Q: What is the target, and where does the binder sit?

A: It is a NucA/NucB deoxyribonuclease domain-containing protein from Pseudomonadota. An 86-residue minibinder lies against one of its helices and the neighboring loops. Every structure and binding effect described here is computed, not measured.

Q: Here is the target sequence: MSKAEDQAKARDEAGTDTCTTGNCPCHGVAVISKSRYPESAQHILDAQAAGQPSILTIDRPNAPLRRAAATGRFPREPGMQPDEYPPAMFLEGGAGASVRNITAGDNMGAGASMGNQLRKYRDGCKATIIVGP

And the starting binder: DEEDEDEDFSEEEKELIKALKKAFKDFLKNGADKESLKNALREAKKKIDLEQFLKIAAKAIKEVAGDDKKKRKRLQKVIIEVLRED

The two are predicted to dock like this:
Amino acid sequence: MSKAEDQAKARDEAGTDTCTTGNCPCHGVAVISKSRYPESAQHILDAQAAGQPSILTIDRPNAPLRRAAATGRFPREPGMQPDEYPPAMFLEGGAGASVRNITAGDNMGAGASMGNQLRKYRDGCKATIIVGP
Amino acid sequence: DEEDEDEDFSEEEKELIKALKKAFKDFLKNGADKESLKNALREAKKKIDLEQFLKIAAKAIKEVAGDDKKKRKRLQKVIIEVLRED
């Protein structure tokens, strides 16, 4: 019905055009559900409103380094995890990312959703991150 | 050989990449010389901000380990240990 449908169309065009035919620039869209992952989605909205980019560059191999830089030493806290925006799987994450504690289920669920939506895009591809219903 | 993207590195950053590559190669060959690698990482970390440090470390890992996931993970583990020292 809404922004999610519009963004799904954009994702289909980017994915169909560039990422399925091999060695080309590619641009995906990941839609994070506000109803399913309210804390992650709100963090994305807040971080983007504060100036964090919405178009990001995928770089999975170095995600562990960026996660360490963004969160430092993450203490084990029952039920909570530090959420990063931009996430560590993107070049734009790391030292300058917005970090916020959210419930572990929300954080892991949103991360898995985003990762699954972007799995077909290689490192180096762009991804637009949006919040949908 | 220079890219239009922000792959330009300053002369200082190029020297740091070179030093890290040497330390990475030595560590991967010897395995037991982790402290020497940590010292090289600590010196690089002091000279530039954290964002640039991650960029030069990633560049050096790619040039030394290529697509070898085991080598990459070994190098990253030591780098993460240094990042967590504060």

Which residues meet?

A: From binder helix 3, L50 rests on target A69 and A95, and L54 on target L65, R66 and A69. From helix 4, R72, Q76, I79 and I80 cover target P61, P64, L65 and A68. Binder D86 makes a backbone hydrogen bond to target R73.

Q: Each round edits the running best, initially this binder. If L54M/A58H/D86I were the only difference, would binding remain the same?

A: No, it is predicted to fall sharply. Originally, binder L54 lies on the target helix, A58 grazes target N62 and D86 bonds to target R73. The variant has no reliable pose, so contacts cannot single out a cause.

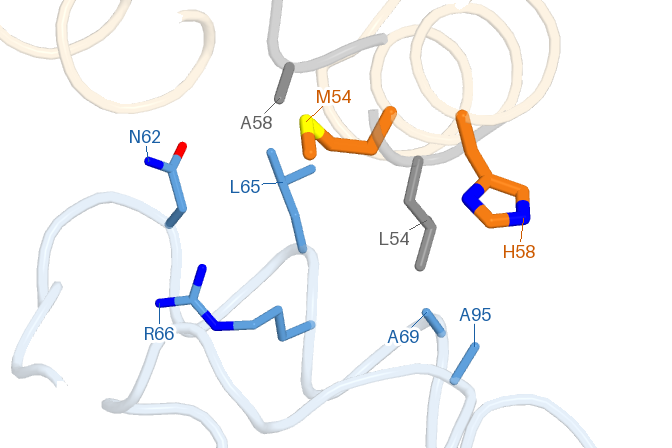
L54M/A58H near target N62, L65, R66 and A69, with old side chains gray, new ones orange and target residues blue. Here and below, any dashes link polar atoms that lie close in one sampled model; some don't hold up in repeat predictions, and the text doesn't count them.

Q: Assume A58I is introduced. Is binding predicted to drop?

A: No, it's predicted to rise. Isoleucine settles against target N62, which alanine hardly reaches, and binder Q76 gains a hydrogen bond to that same residue. The larger, branched side chain probably fills a gap. This becomes the running best.

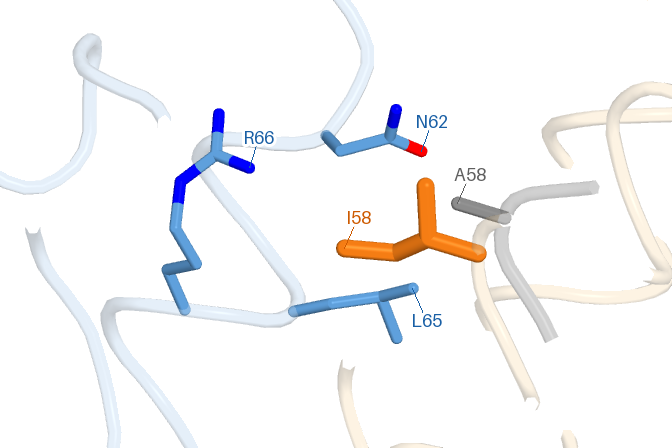
A58I beside target N62, L65 and R66.

Q: Would swapping in I80L/L83M be an upgrade?

A: No, a large predicted downgrade. Binder position 80 keeps target P64 and L65 but loses A68, while M83 presses on target A68 and A69, which L83 only brushes. Both swaps stay hydrophobic, suggesting that shape matters here.

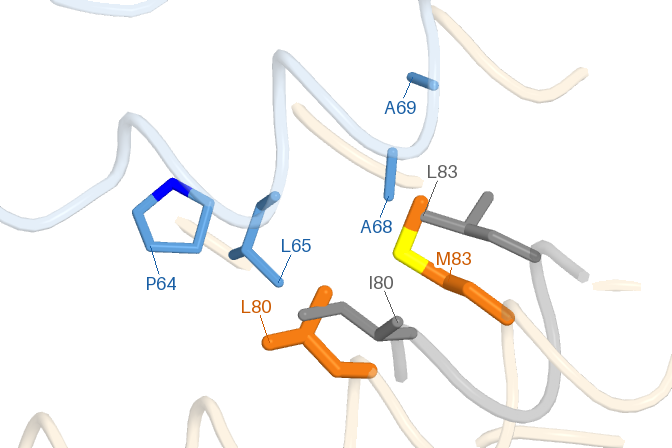
I80L/L83M with target P64, L65, A68 and A69.

Q: What's the likely effect of L50F/L54M?

A: A large predicted loss. Binder F50 keeps leucine's partners, but M54 loses target R66, and binder I58 comes off target N62. New contacts from binder E51 to target A95 and binder L83 to target A68 apparently cannot make up for disturbing helix 3's fit.

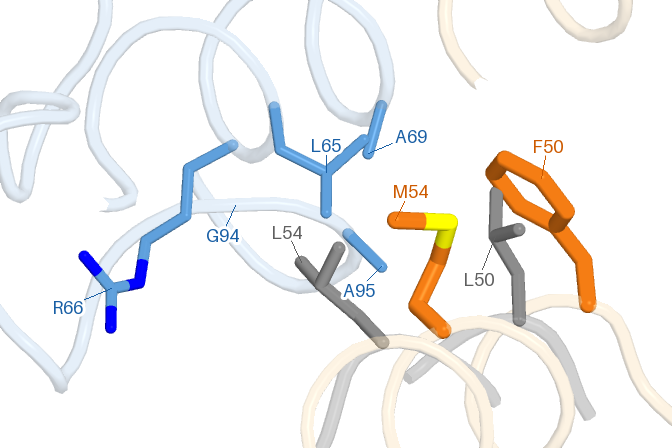
L50F/L54M with target L65, R66, A69 and A95.

Q: Is I79V/I80V a gain-of-affinity change?

A: Yes, predicted affinity improves, and both swaps carry forward. Binder V79 still meets target L65; V80 keeps target P64 and A68 but releases L65. Binder L83 now rests on target A68. Valine keeps isoleucine's branching with one less carbon, perhaps letting helix 4 sit more snugly.

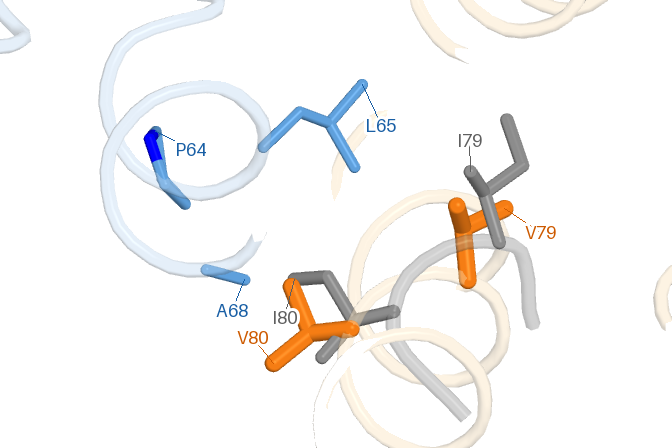
I79V/I80V beside target P64, L65 and A68.

Q: Does I58E/R84K weaken or strengthen the association?

A: It greatly weakens the modelled association, even though binder E58 stays against target N62 and adds a salt bridge to target R66. Binder position 84 remains peripheral, and L83 loses target A69. Stripping water from a carboxylate may cost more than the salt bridge repays.

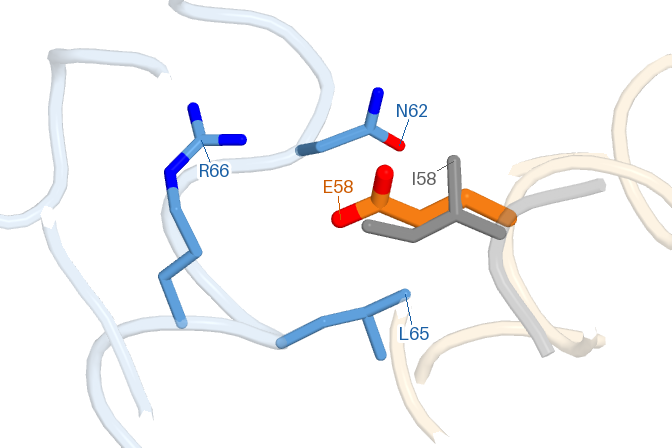
I58E with target N62, L65 and R66.

Q: With only E51K/Q76R/D86R changed, would binding remain the same?

A: No, it is expected to decrease steeply. Binder K51 withdraws from target A95. Binder R76 keeps the hydrogen bond to target P61's backbone but loses the one to target N62, and binder R72 leaves P61. Binder R86 also brings positive charge near target R73. Both repulsion and lost hydrogen bonds could contribute.

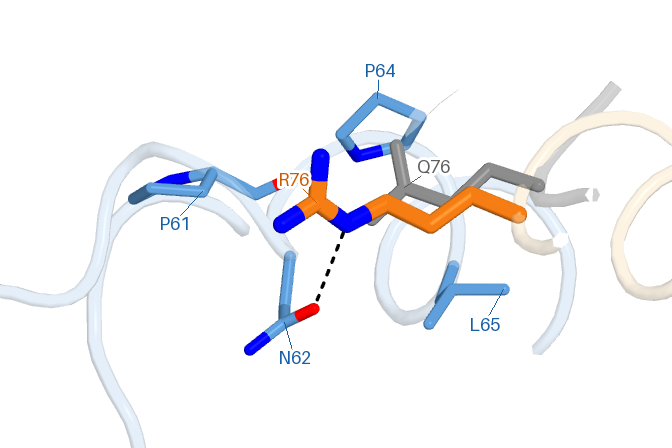
Q76R near target P61, N62, P64 and L65.

Q: Assume R84K/D86P goes in. Is binding predicted to drop?

A: No, it's predicted to rise, and the pair joins the running best. Both binder positions only skim the target around G72 and R73, before and after, so contacts don't explain the gain. Proline might steady the binder's tail, but neither swap is tested alone.

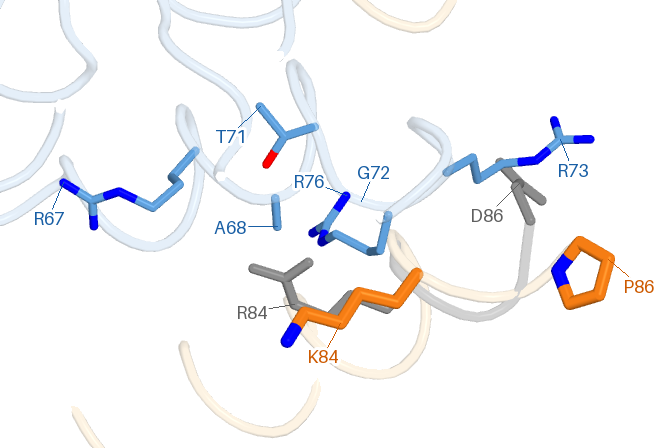
R84K/D86P near target R67, A68, G72 and R73.

Q: Suppose E15K/L54H/K62N is swapped in. Is that an upgrade?

A: Yes, a predicted upgrade, and all three are kept. Binder H54 retains target L65 and A69, trading R66 for the loop residues G94 and A95. Histidine's polar ring may suit that loop's backbone. Binder N62 hydrogen-bonds to target N62, where lysine had no lasting contact, while binder position 15 stays off the interface.

Around them, binder I58 gains target L65 and R66, and binder R72 moves its hydrogen bond from target P61 to target N62, though binder L50 and Q76 lose some packing. No single swap can take the credit.

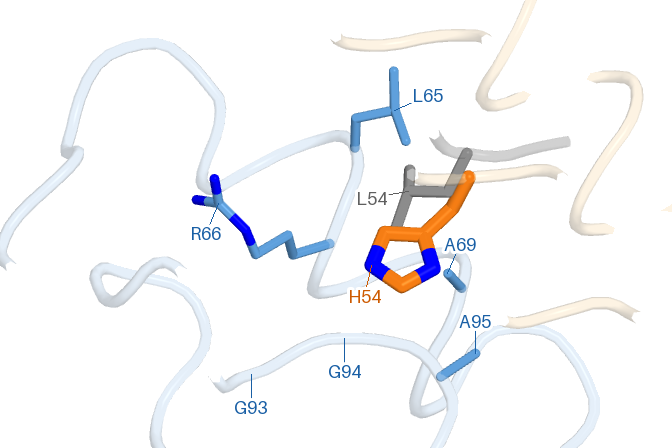
L54H with target L65, R66, A69, G94 and A95.

Q: What's the likely effect of L50E/H54R?

A: A heavy predicted loss, with no dependable pose to inspect. Beforehand, binder L50 and H54 both lean on target A95, and H54 also covers target L65 and A69. Charged replacements plausibly suit that nonpolar patch poorly.

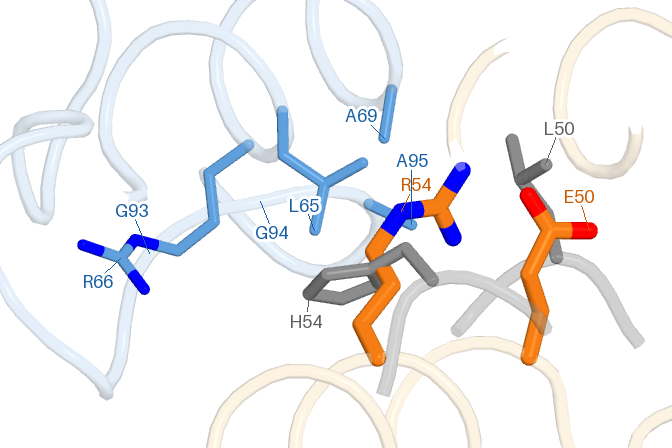
L50E/H54R near target L65, A69, G94 and A95.

Q: Does I61V/R72A gain affinity?

A: No, computed affinity falls a long way. Binder position 61 makes only glancing contact either way. Alanine at binder position 72, however, gives up arginine's packing against target P61 and its hydrogen bond to target N62. That lost reach seems the likelier cause.

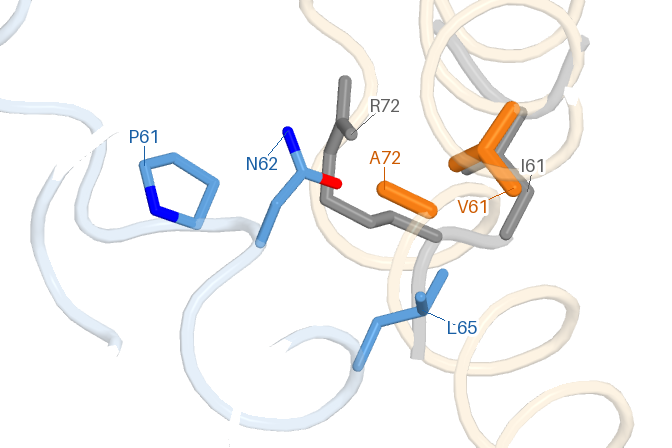
I61V/R72A beside target P61, N62 and L65.

Q: Does H54F/A57R/P86Q weaken or strengthen the association?

A: It is predicted to weaken it severely. In the running best, binder H54 spans the target's helix and loop, A57 grazes target L65, and P86 grazes target R73. Arginine might crowd the interface, and phenylalanine lacks histidine's polarity, but the variant's placement is too uncertain to tell.

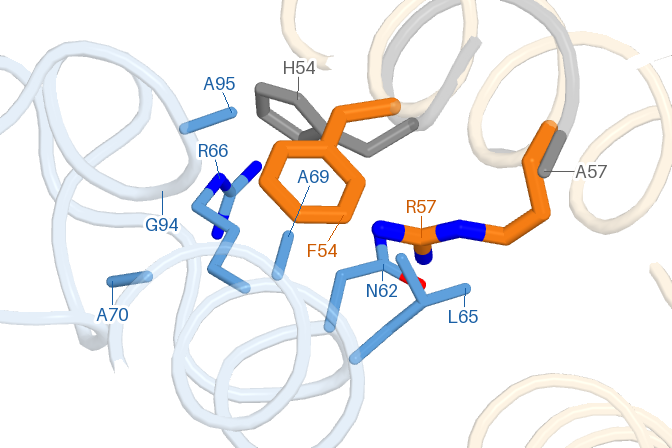
H54F/A57R laid onto the earlier design's pose, near target N62, L65, A69 and A95.

Q: If E85D were the only difference, would binding remain the same?

A: Yes, predicted binding is about level, so the running best keeps E85. Either residue makes a backbone hydrogen bond to target R73, which presumably depends little on side-chain length.

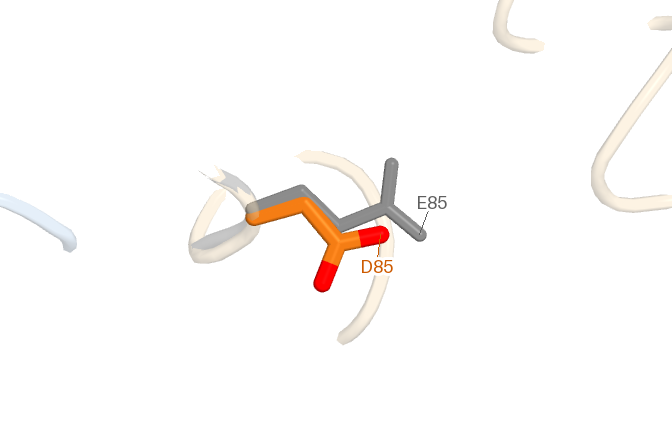
E85D, with the old binder laid onto the new pose and no target residue close enough to draw.

Q: Assume N62S/V80F is introduced into the binder. Is binding predicted to drop?

A: Yes, steeply, and no trustworthy pose emerges. Serine may be too short to keep the hydrogen bond to target N62, and phenylalanine too bulky for valine's place against target A68. This round cannot separate those possibilities.

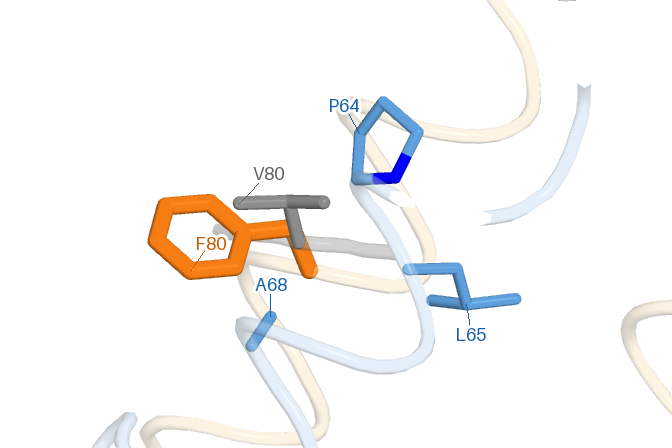
V80F near target P64, L65 and A68.

Q: Would E51N/I61M be an upgrade?

A: No, a major predicted downgrade. Binder M61 makes fuller contact with target L65, but N51 loosens from target A95. Binder Q76 exchanges its hydrogen bond to target N62 for packing against target P64 and L65. The added packing seems a poor substitute.

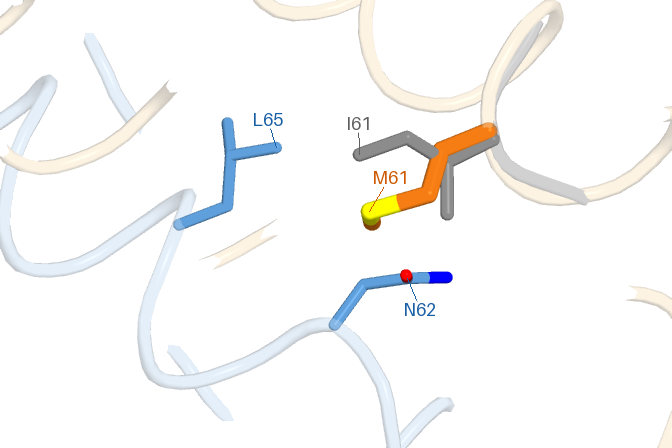
I61M near target N62 and L65, with the old binder laid onto the new pose.

Q: What is L50W/I58D likely to do?

A: Expect a large loss in binding. Binder W50 leaves target A95 for A69 and R73, and both it and binder H54 gain hydrogen bonds to the target backbone. But binder D58 keeps only target L65, losing N62 and R66, and the bond between binder N62 and target N62 disappears. A short, charged side chain probably cannot replace isoleucine, though tryptophan may share the blame.

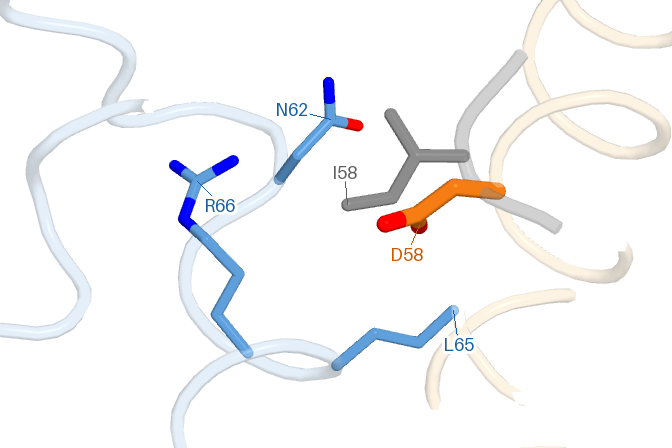
I58D beside target N62, L65 and R66.

Q: Is L83F/P86A a gain-of-affinity change?

A: No, it reduces predicted affinity. Binder F83 covers target L65, A68 and A69 just as leucine does, and position 86 still only skims target R73. The contacts leave the decline unexplained.

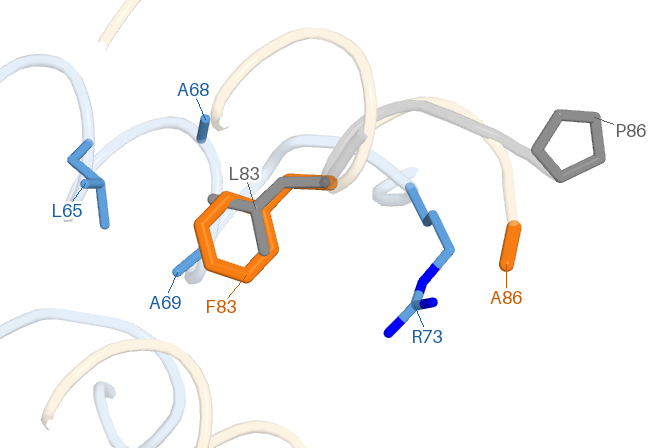
L83F/P86A with target L65, A68, A69 and R73.

Q: Does L83F/E85D weaken or strengthen the association?

A: It weakens the predicted association, although both positions keep their target partners. Since E85D alone is about neutral, L83F is the probable cause. A rigid ring may fit the target helix less comfortably than leucine.

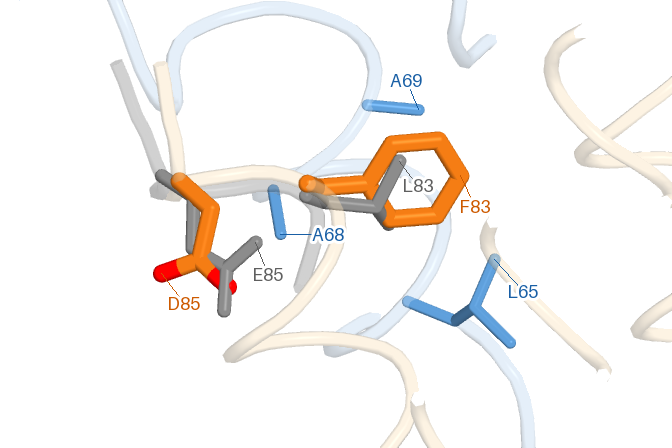
L83F/E85D with target L65, A68 and A69.

Q: Which design comes out best overall?

A: The one carrying E15K/L54H/A58I/K62N/I79V/I80V/R84K/D86P. It is predicted to bind far better than the start, with a confidently modelled interface.

Its sequence is: DEEDEDEDFSEEEKKLIKALKKAFKDFLKNGADKESLKNALREAKKKIDLEQFHKIAIKAINEVAGDDKKKRKRLQKVVVEVLKEP

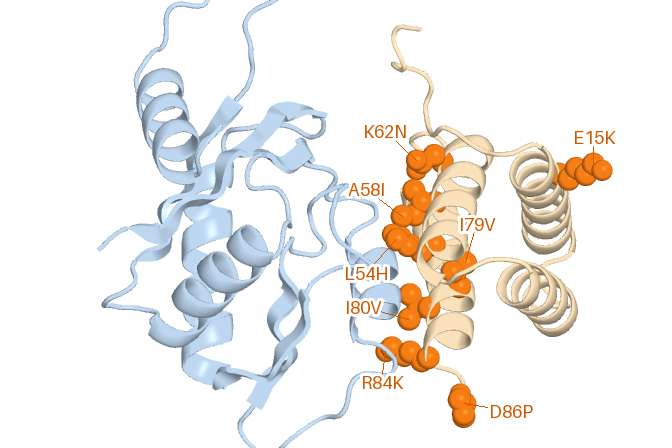
The whole final complex, with the target pale blue, the binder pale orange and side chains that differ from the start as orange spheres.

Q: What does this target want from a binder?

A: The predictions favor modestly sized aliphatic side chains along the target helix at L65, A68 and A69, supplied by binder I58, V79, V80 and L83. I58 has the cleanest support, as the only gain made by a lone swap. Around target P61 and N62, they favor hydrogen-bonding partners: binder N62, R72 and Q76. Toward target G94 and A95, they favor binder H54, with L50 and E51 alongside. At the tail, binder K84 rests on target G72, and E85 makes a backbone hydrogen bond to target R73 that aspartate also supports.

They disfavor charges at binder positions 50, 54 and 58, aromatic bulk at 50, 80 and 83, shortening binder R72, and positive charge beside target R73. Most of those warnings come from combined swaps, so each is tentative. Across the rounds, an extra salt bridge or packing contact does not ensure better predicted binding when the existing fit is disturbed.